# Side-chain swaps in a nanobody modelled against a TF-B3 domain

The starting design was a 123-residue nanobody, modelled against the edge of a β-sheet in a TF-B3 domain-containing protein from *Corchorus*.

Target sequence: MKLLFTKQLSKTDVEKRLAIPTSSLRAFNLNVDAYSVGFEAEDMKSGRIWQFQCTTRTKGFYSKPIISKGWVQFVKFKQLRVGDRVTFYKSNEHNEAQVPYKVEVERKLKLLGKLVWAKV

Starting nanobody: QVQLQESGGGLVQAGGSLRLSCAASERTSSFSAMGWFRQAPGREREFLAQIFIYSGNTYYAESVKDRTTISRDNAKNTVYLEMNNLNADDTGIYFCAATKEAGGYRESSYDYWGQGTQVTVSS

Predicted complex (target, then binder):
């Protein structure tokens, strides 16, 4: 699997949409005349497959890529919080039986006096 | 209440094809994913195919991907399964399934189920 990006969720990321790095756009094929593309990602914890949409918000040449459709539903289902760490991967496998993207979420917890990232 | 109704099952000769339909009691656009499973006698229900309603993307079980197609007709609130080159191992009850949340390869990912339609492959 290839890591696409990781980030800690902001308040806006929990409430509205996930802002993502512009460098991720190639992985979602948004650089090819599309303003939005739907994709599916497997939640690595549950094995459930979520439907998302990656969109560039443009009114001209400037774009700020986001994951919007499906994101708030995912946040609510997983009960994600501000500060949780989300990571997206692209699968190395390329057959039709496999979802091309995977998503993982981690939460910072205190365990025996230490801060650790736990998968959620 | 969501209801799913499969049709198109029956007796099929080996080497033949099937086309199953699943009519939903509400708009298919209200679901995030719909899929097909089957259960052979004495075996667990196995995943065959799913379609994500918004994107139109389709995903198949490796064992059947080369001869199977899932498709949809949103105007008819219907999802289809076509399978070619049938053999005796394809005999079983075929189920339509749907979810309003997230899909998956396991039956636990789907919240709504049809009653199933029998497909019997004769030699």
């Amino acid at each position: 699997m290839k890591l696409l990006f990781t980030k800690q969720l902001s308040k806006t990321d929990v409430e509205k949409r996930l802002a993502i790095p512009t460098s991720s756009l190639r992985a979602f094929n948004l650089n090819v005349d599309a303003y939005s593309v739907g994709f599916e990602a497997e939640d690595m914890k549950s094995g459930r497959i979520w439907q998302f949409q990656c969109t560039t918000r443009t009114k001209g040449f400037y774009s700020k890529p986001i994951i919007s459709k499906g994101w708030v539903q995912f946040v609510k289902f997983k009960q994600l919080r501000v500060g949780d760490r989300v990571t997206f991967y692209k699968s190395n496998e390329h057959n039709e039986a496999q979802v091309p993207y995977k998503v993982e979420v981690e939460r910072k917890l205190k365990l025996l006096g230490k801060l650790v990232w736990a998968k959620v | 209440q969501v209801q799913l109704q499969e049709s198109g099952g029956g007796l099929v000769q080996a080497g033949g094809s099937l086309r199953l339909s699943c009519a939903a009691s509400e708009r298919t656009s209200s679901f995030s994913a719909m899929g097909w499973f089957r259960q052979a006698p004495g075996r667990e229900r196995e995943f065959l195919a799913q379609i994500f309603i918004y994107s139109g993307n389709t995903y198949y079980a490796e064992s059947v991907k080369d001869r199977t197609t899932i498709s949809r007709d949103n105007a008819k609130n219907t999802v289809y399964l076509e399978m070619n080159n049938l053999n005796a191992d394809d005999t079983g009850i075929y189920f339509c399934a749907a979810t309003k949340e997230a899909g998956g390869y396991r039956e636990s990912s789907y919240d709504y189920w049809g009653q199933g339609t029998q497909v019997t492959v004769s030699s």

Residues are numbered sequentially along each chain, not by an antibody scheme. All structures and effects described here came from computation, not from experiment.

In CDR2, the binder's S55, N57 and Y59 hydrogen-bonded to target E40, while its F52 and Y54 lay against target Q51. In CDR3, the binder's G103 paired backbone to backbone with target I49, and its A102 rested on target R48 and W50. Every swap below was made in the binder.

## 1. Y59S and G103Y

Y59 hydrogen-bonded to target E40 and lay along the target's Q98–P100 loop, while G103 paired with target I49. On a first computed look, Y59S with G103Y seemed to hurt binding, and the starting design was retained.

The binder shifted. S59 only grazed target Q98, and Y103 leaned on target G47 and R48 without the backbone pairing. Serine was probably too short to replace the ring, although either swap could have caused the shift.

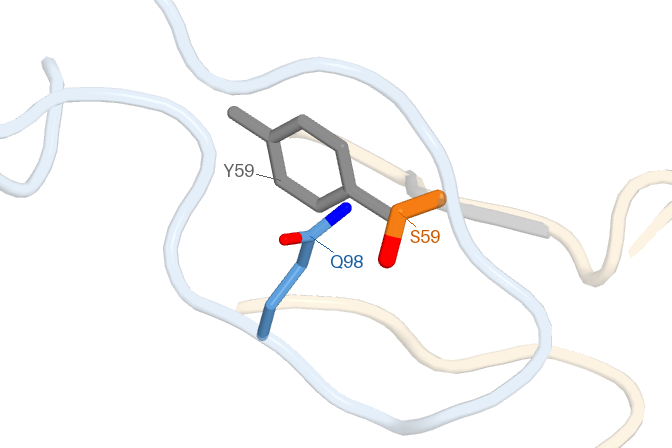
Y59S near target Q98, with the old binder laid onto the new pose; in close-ups the old side chain is gray, the new one orange and target residues blue. Only one of the repeated predictions is pictured each time, with dashes for its possible hydrogen bonds; the text counts only contacts that most of the models share.

## 2. N57S and E101G

N57 hydrogen-bonded to target E40, whereas E101 only brushed target R48, W50, Q73 and F77. The computed verdict on N57S with E101G was that it strongly destabilized binding.

No reliable pose emerged. Serine may have fallen short of the carboxylate, or glycine may have loosened CDR3.

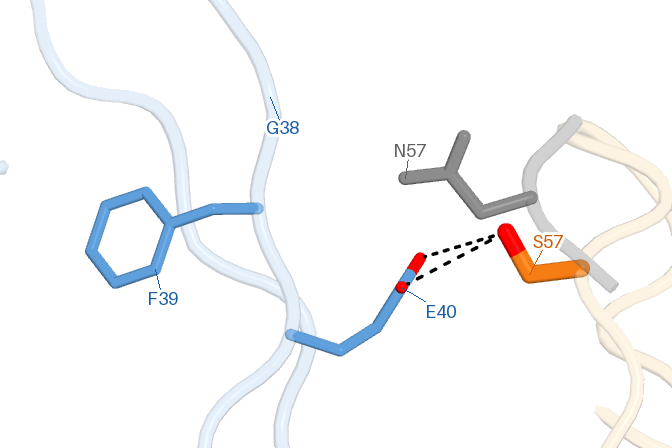
N57S beside target G38, F39 and E40.

## 3. S32F and Y54I

S32, in CDR1, lightly touched target Q51. Y54 lay against target Q51 and K69, its backbone hydrogen-bonding to the former. According to the model, S32F with Y54I likely diminished binding severely.

The variant could not be placed with confidence. Phenylalanine may have crowded the interface, or β-branched isoleucine may have strained the CDR2 turn.

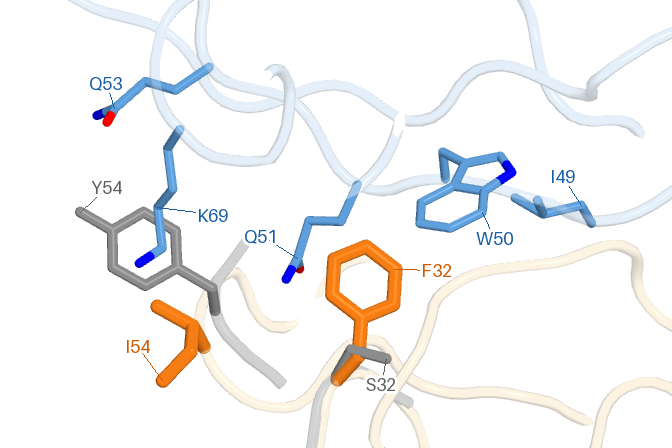
S32F and Y54I near target I49, W50, Q51, Q53 and K69, with the variant laid onto the earlier pose.

## 4. S55T and E101L

S55 hydrogen-bonded to target E40 and, through its backbone, to target Q51. E101 sat loosely near target W50 and F77. With S55T and E101L introduced, predicted affinity rose, and the variant became the best design so far.

T55 kept those bonds and added packing against target G38, E40 and Q51. L101 settled onto the target's W50 and F77 rings, and the binder's Y54 gained a hydrogen bond to target Q53. Threonine adds a methyl while keeping the hydroxyl, and leucine suits an aromatic surface better than a carboxylate does, so both may have contributed.

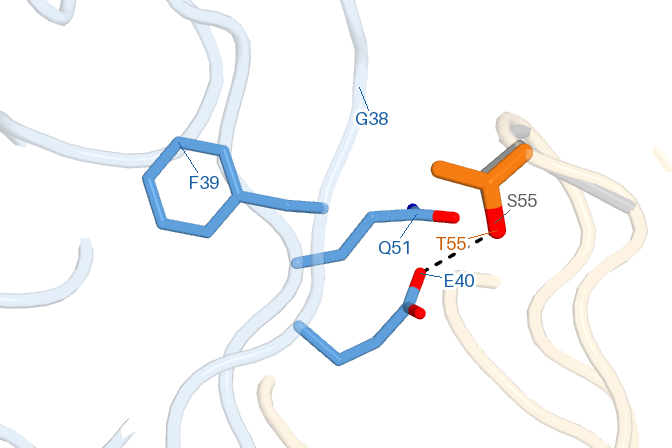
S55T among target G38, F39, E40 and Q51.

## 5. G104E and S109Q

G104 skimmed target G47 and I49, and S109 skimmed target R48. With G104E and S109Q, the modelled association deteriorated sharply.

No dependable pose was found, and such faint starting contacts do not explain why. Possibly the loop needed a backbone conformation that glycine adopts most easily.

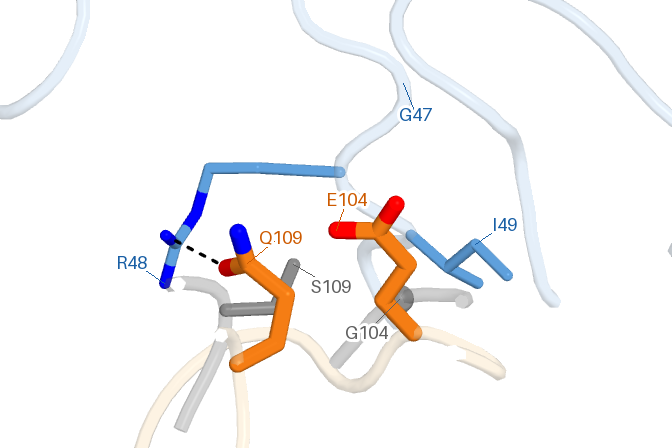
G104E and S109Q near target G47, R48 and I49.

## 6. T55K and N57A

Both T55 and N57 hydrogen-bonded to target E40 and packed against it. An initial computed assessment suggested that T55K with N57A hurt binding.

K55 merely grazed target G38, forming no salt bridge with target E40, which A57 hardly reached. The binder's Y54 also lost its bonds to target Q51 and Q53. Target E40 apparently needed well-placed donors more than a nearby positive charge.

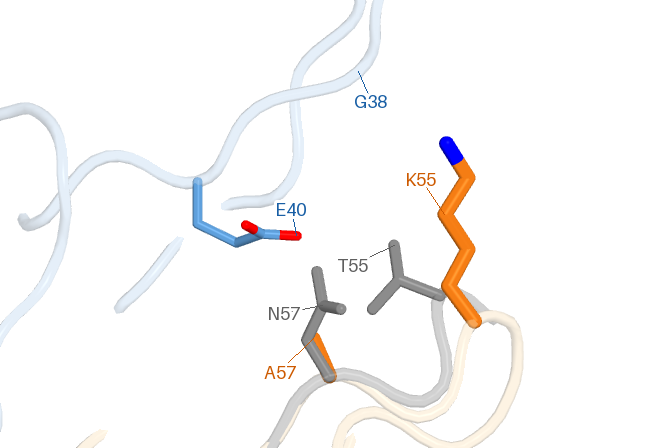
T55K and N57A near target G38 and E40, with the old binder laid onto the new pose.

## 7. A102G and Y105R

A102 rested on target W50. Y105 lay against target I49 and hydrogen-bonded to the backbone of target V99. The model classed A102G with Y105R as destabilizing for binding.

G102 kept only faint contact. R105 formed a salt bridge with target E42 and bonded to the backbone of target A97, but came close to the like-charged target K102. Repulsion and lost nonpolar packing may have outweighed the new bonds.

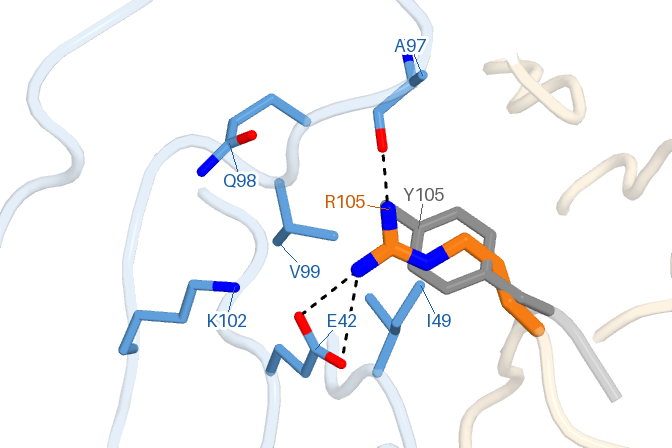
Y105R among target E42, I49, A97, Q98, V99 and K102.

## 8. G103R and S109I

G103 supplied the backbone pairing with target I49, while S109 lay at the fringe of target R48. The calculation indicated that G103R with S109I likely weakened binding.

R103 bonded to the backbone of target S46 instead, and I109 made no lasting contact. The binder's L101 and A102 both came off target W50. As in trial 1, a side chain at 103 may have pushed the backbones apart.

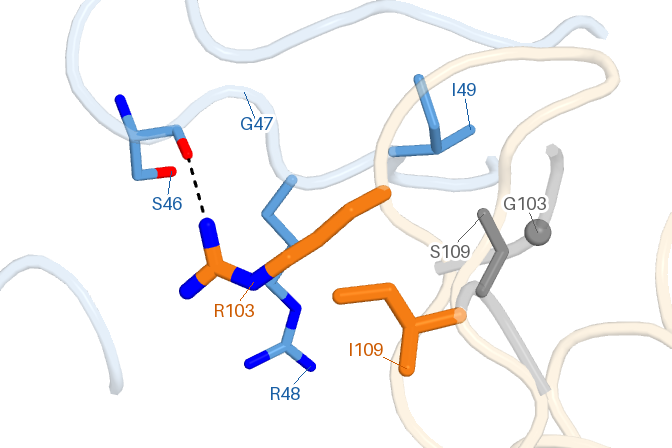
G103R and S109I near target S46, G47, R48 and I49, with the old binder laid onto the new pose.

## 9. Y54L and R106K

Y54 touched target Q51, Q53 and K69, hydrogen-bonding to both glutamines, whereas R106 scarcely met target S46. Once Y54L and R106K were introduced, computed affinity rose, and this became the best design so far.

L54 kept the backbone bond and packing at target Q51, and K106 had no persistent contact. The binder's T55 lost its backbone bond to target Q51. The contacts do not explain the gain, but they suggest that the tyrosine was dispensable.

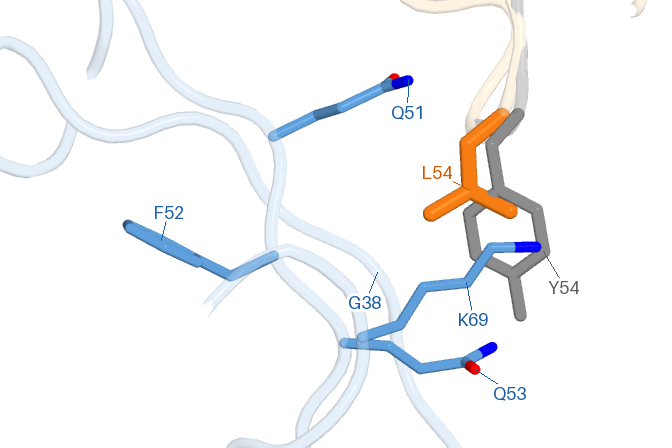
Y54L beside target G38, Q51, F52, Q53 and K69.

## 10. S32Y and G103K

S32 lay just within reach of target Q51, and G103 still paired with target I49. With S32Y and G103K, the predicted association worsened greatly.

The model gave no trustworthy pose. The result echoed the earlier enlargements at both positions, suggesting limited room at one or both.

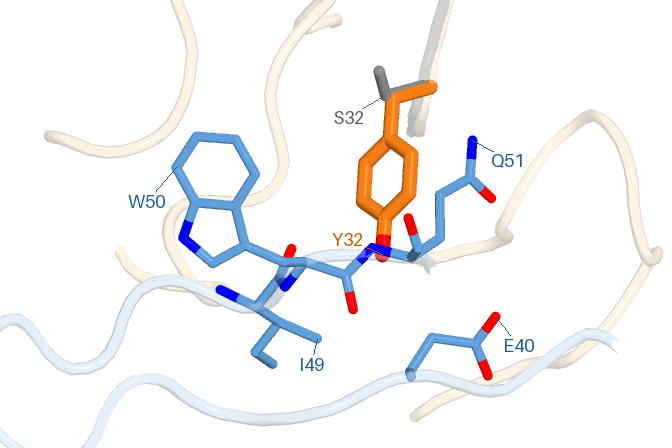
S32Y near target E40, I49, W50 and Q51, with the variant laid onto the earlier pose.

## 11. F52P and Y59D

The binder's F52 covered target E40, I49 and Q51, and its Y59 bridged target E40 and the Q98–P100 loop. At first computed inspection, F52P with Y59D seemed to damage binding badly.

No convincing pose remained. Both rings were gone, proline may have distorted the binder's strand, and aspartate would likely have repelled target E40.

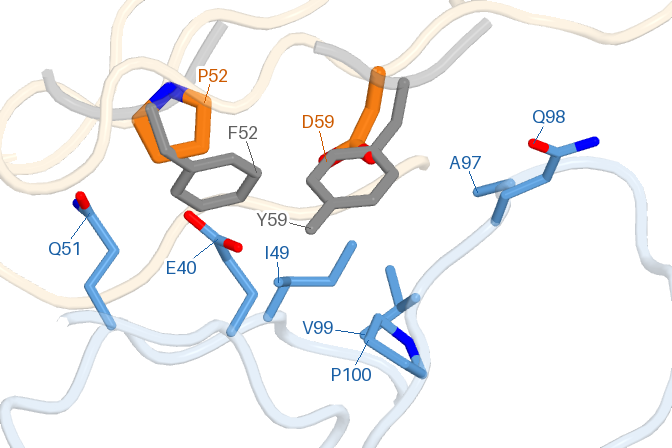
Y59D and F52P near target E40, I49, Q51 and A97–P100.

## 12. G103L and S108V

G103 was bonded to the backbone of target I49, while S108 by now only brushed target R48. The predicted verdict on G103L with S108V was a large destabilization of binding.

Placement became uncertain. Aromatic, charged and aliphatic replacements of G103 had all accompanied losses, pointing to size as the problem, although none was tested alone.

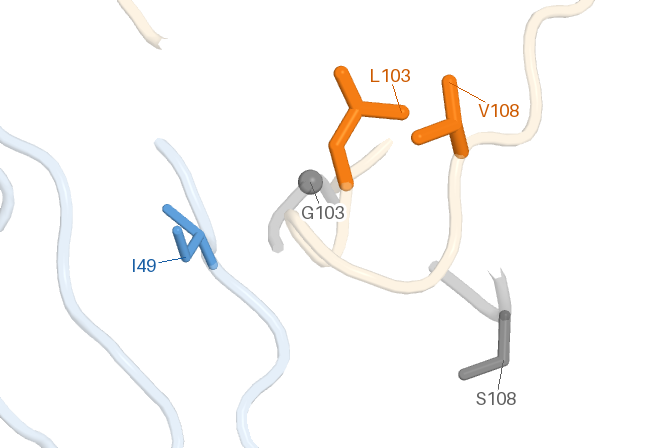
G103L and S108V near target I49.

## 13. Y59W and L101M

Y59 offered its hydroxyl to target E40 and its ring to the Q98–P100 loop, while L101 sat on target W50 and F77. By the model's account, Y59W with L101M likely reduced binding drastically.

Even these conservative swaps left no credible pose. Tryptophan is bulkier and lacks the hydroxyl, and flexible methionine may have fitted the rings less snugly.

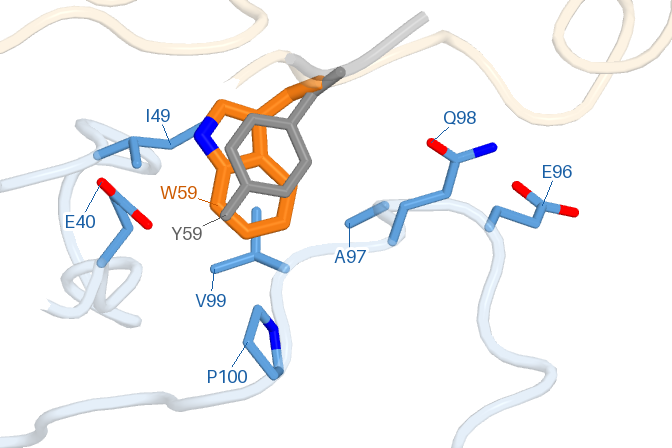
Y59W among target E40, I49 and E96–P100.

## 14. I53F and S109F

I53 hardly touched target Q51, and the backbone of S109 at this stage hydrogen-bonded to target R48. With I53F and S109F in place, predicted affinity rose, making this the best design so far.

F53 remained marginal, whereas F109 packed against target G47 and R48. A flat ring can lie along an arginine in a way that glutamine and isoleucine cannot. This may explain the gain, though F53 could have helped by shaping CDR2.

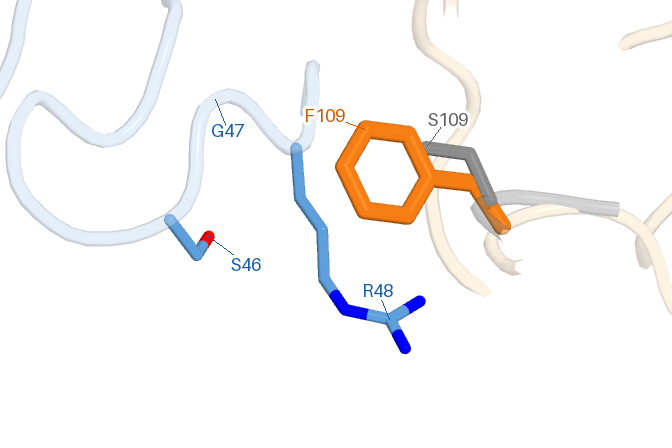
S109F beside target S46, G47 and R48.

## 15. F52S and L54K

The binder's F52 spanned target E40, I49 and Q51, and its L54 touched target Q51 and K69. With F52S and L54K, the modelled association deteriorated steeply.

The binder had no well-defined pose. Serine probably left a gap at the centre of the interface, and lysine may have been repelled by target K69.

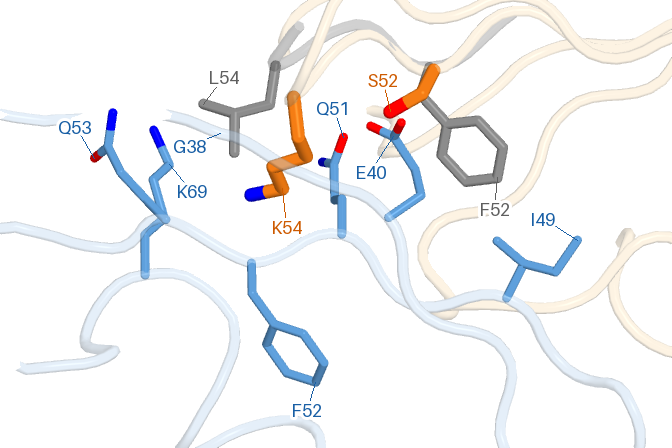
L54K and F52S near target G38, E40, I49, Q51, F52, Q53 and K69, with the variant laid onto the earlier pose.

## The resulting design

The best design overall came from trial 14 and carried I53F, Y54L, S55T, E101L, R106K and S109F. Its interface was modelled with confidence, and it was predicted to bind far better than the starting design.

Final nanobody: QVQLQESGGGLVQAGGSLRLSCAASERTSSFSAMGWFRQAPGREREFLAQIFFLTGNTYYAESVKDRTTISRDNAKNTVYLEMNNLNADDTGIYFCAATKLAGGYKESFYDYWGQGTQVTVSS

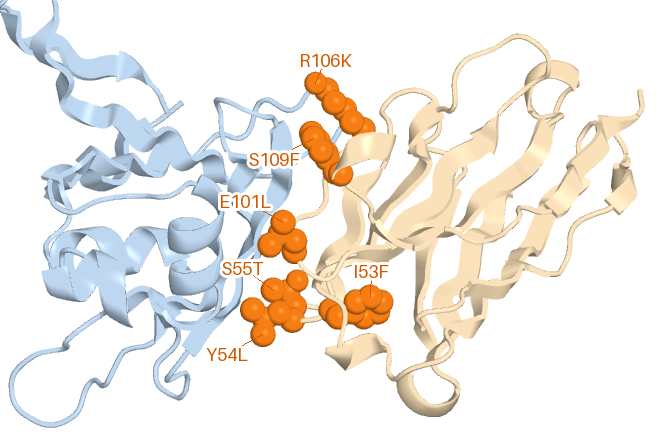
The final complex, with the target pale blue, the binder pale orange and side chains that differ from the start as orange spheres.

## What the target wants from a binder

Because swaps came in pairs, individual preferences remain inferences. Around target E40, the predictions favored neutral hydrogen-bond donors: threonine at binder position 55, asparagine at 57 and tyrosine at 59, whose ring also covered the target's A97–P100 loop. Over target I49 and Q51, they favored phenylalanine at binder position 52, with leucine at 54 beside target Q51 and K69.

In CDR3, they favored leucine at 101 and alanine at 102 on the target's aromatic patch around W50, glycine at 103 for backbone pairing with target I49, and phenylalanine at 109 against target G47 and R48.

The predictions argued against enlarging the binder's S32, G103 or G104, replacing its F52 or Y59, removing the donors around target E40, and placing positive charge near target K69 or K102.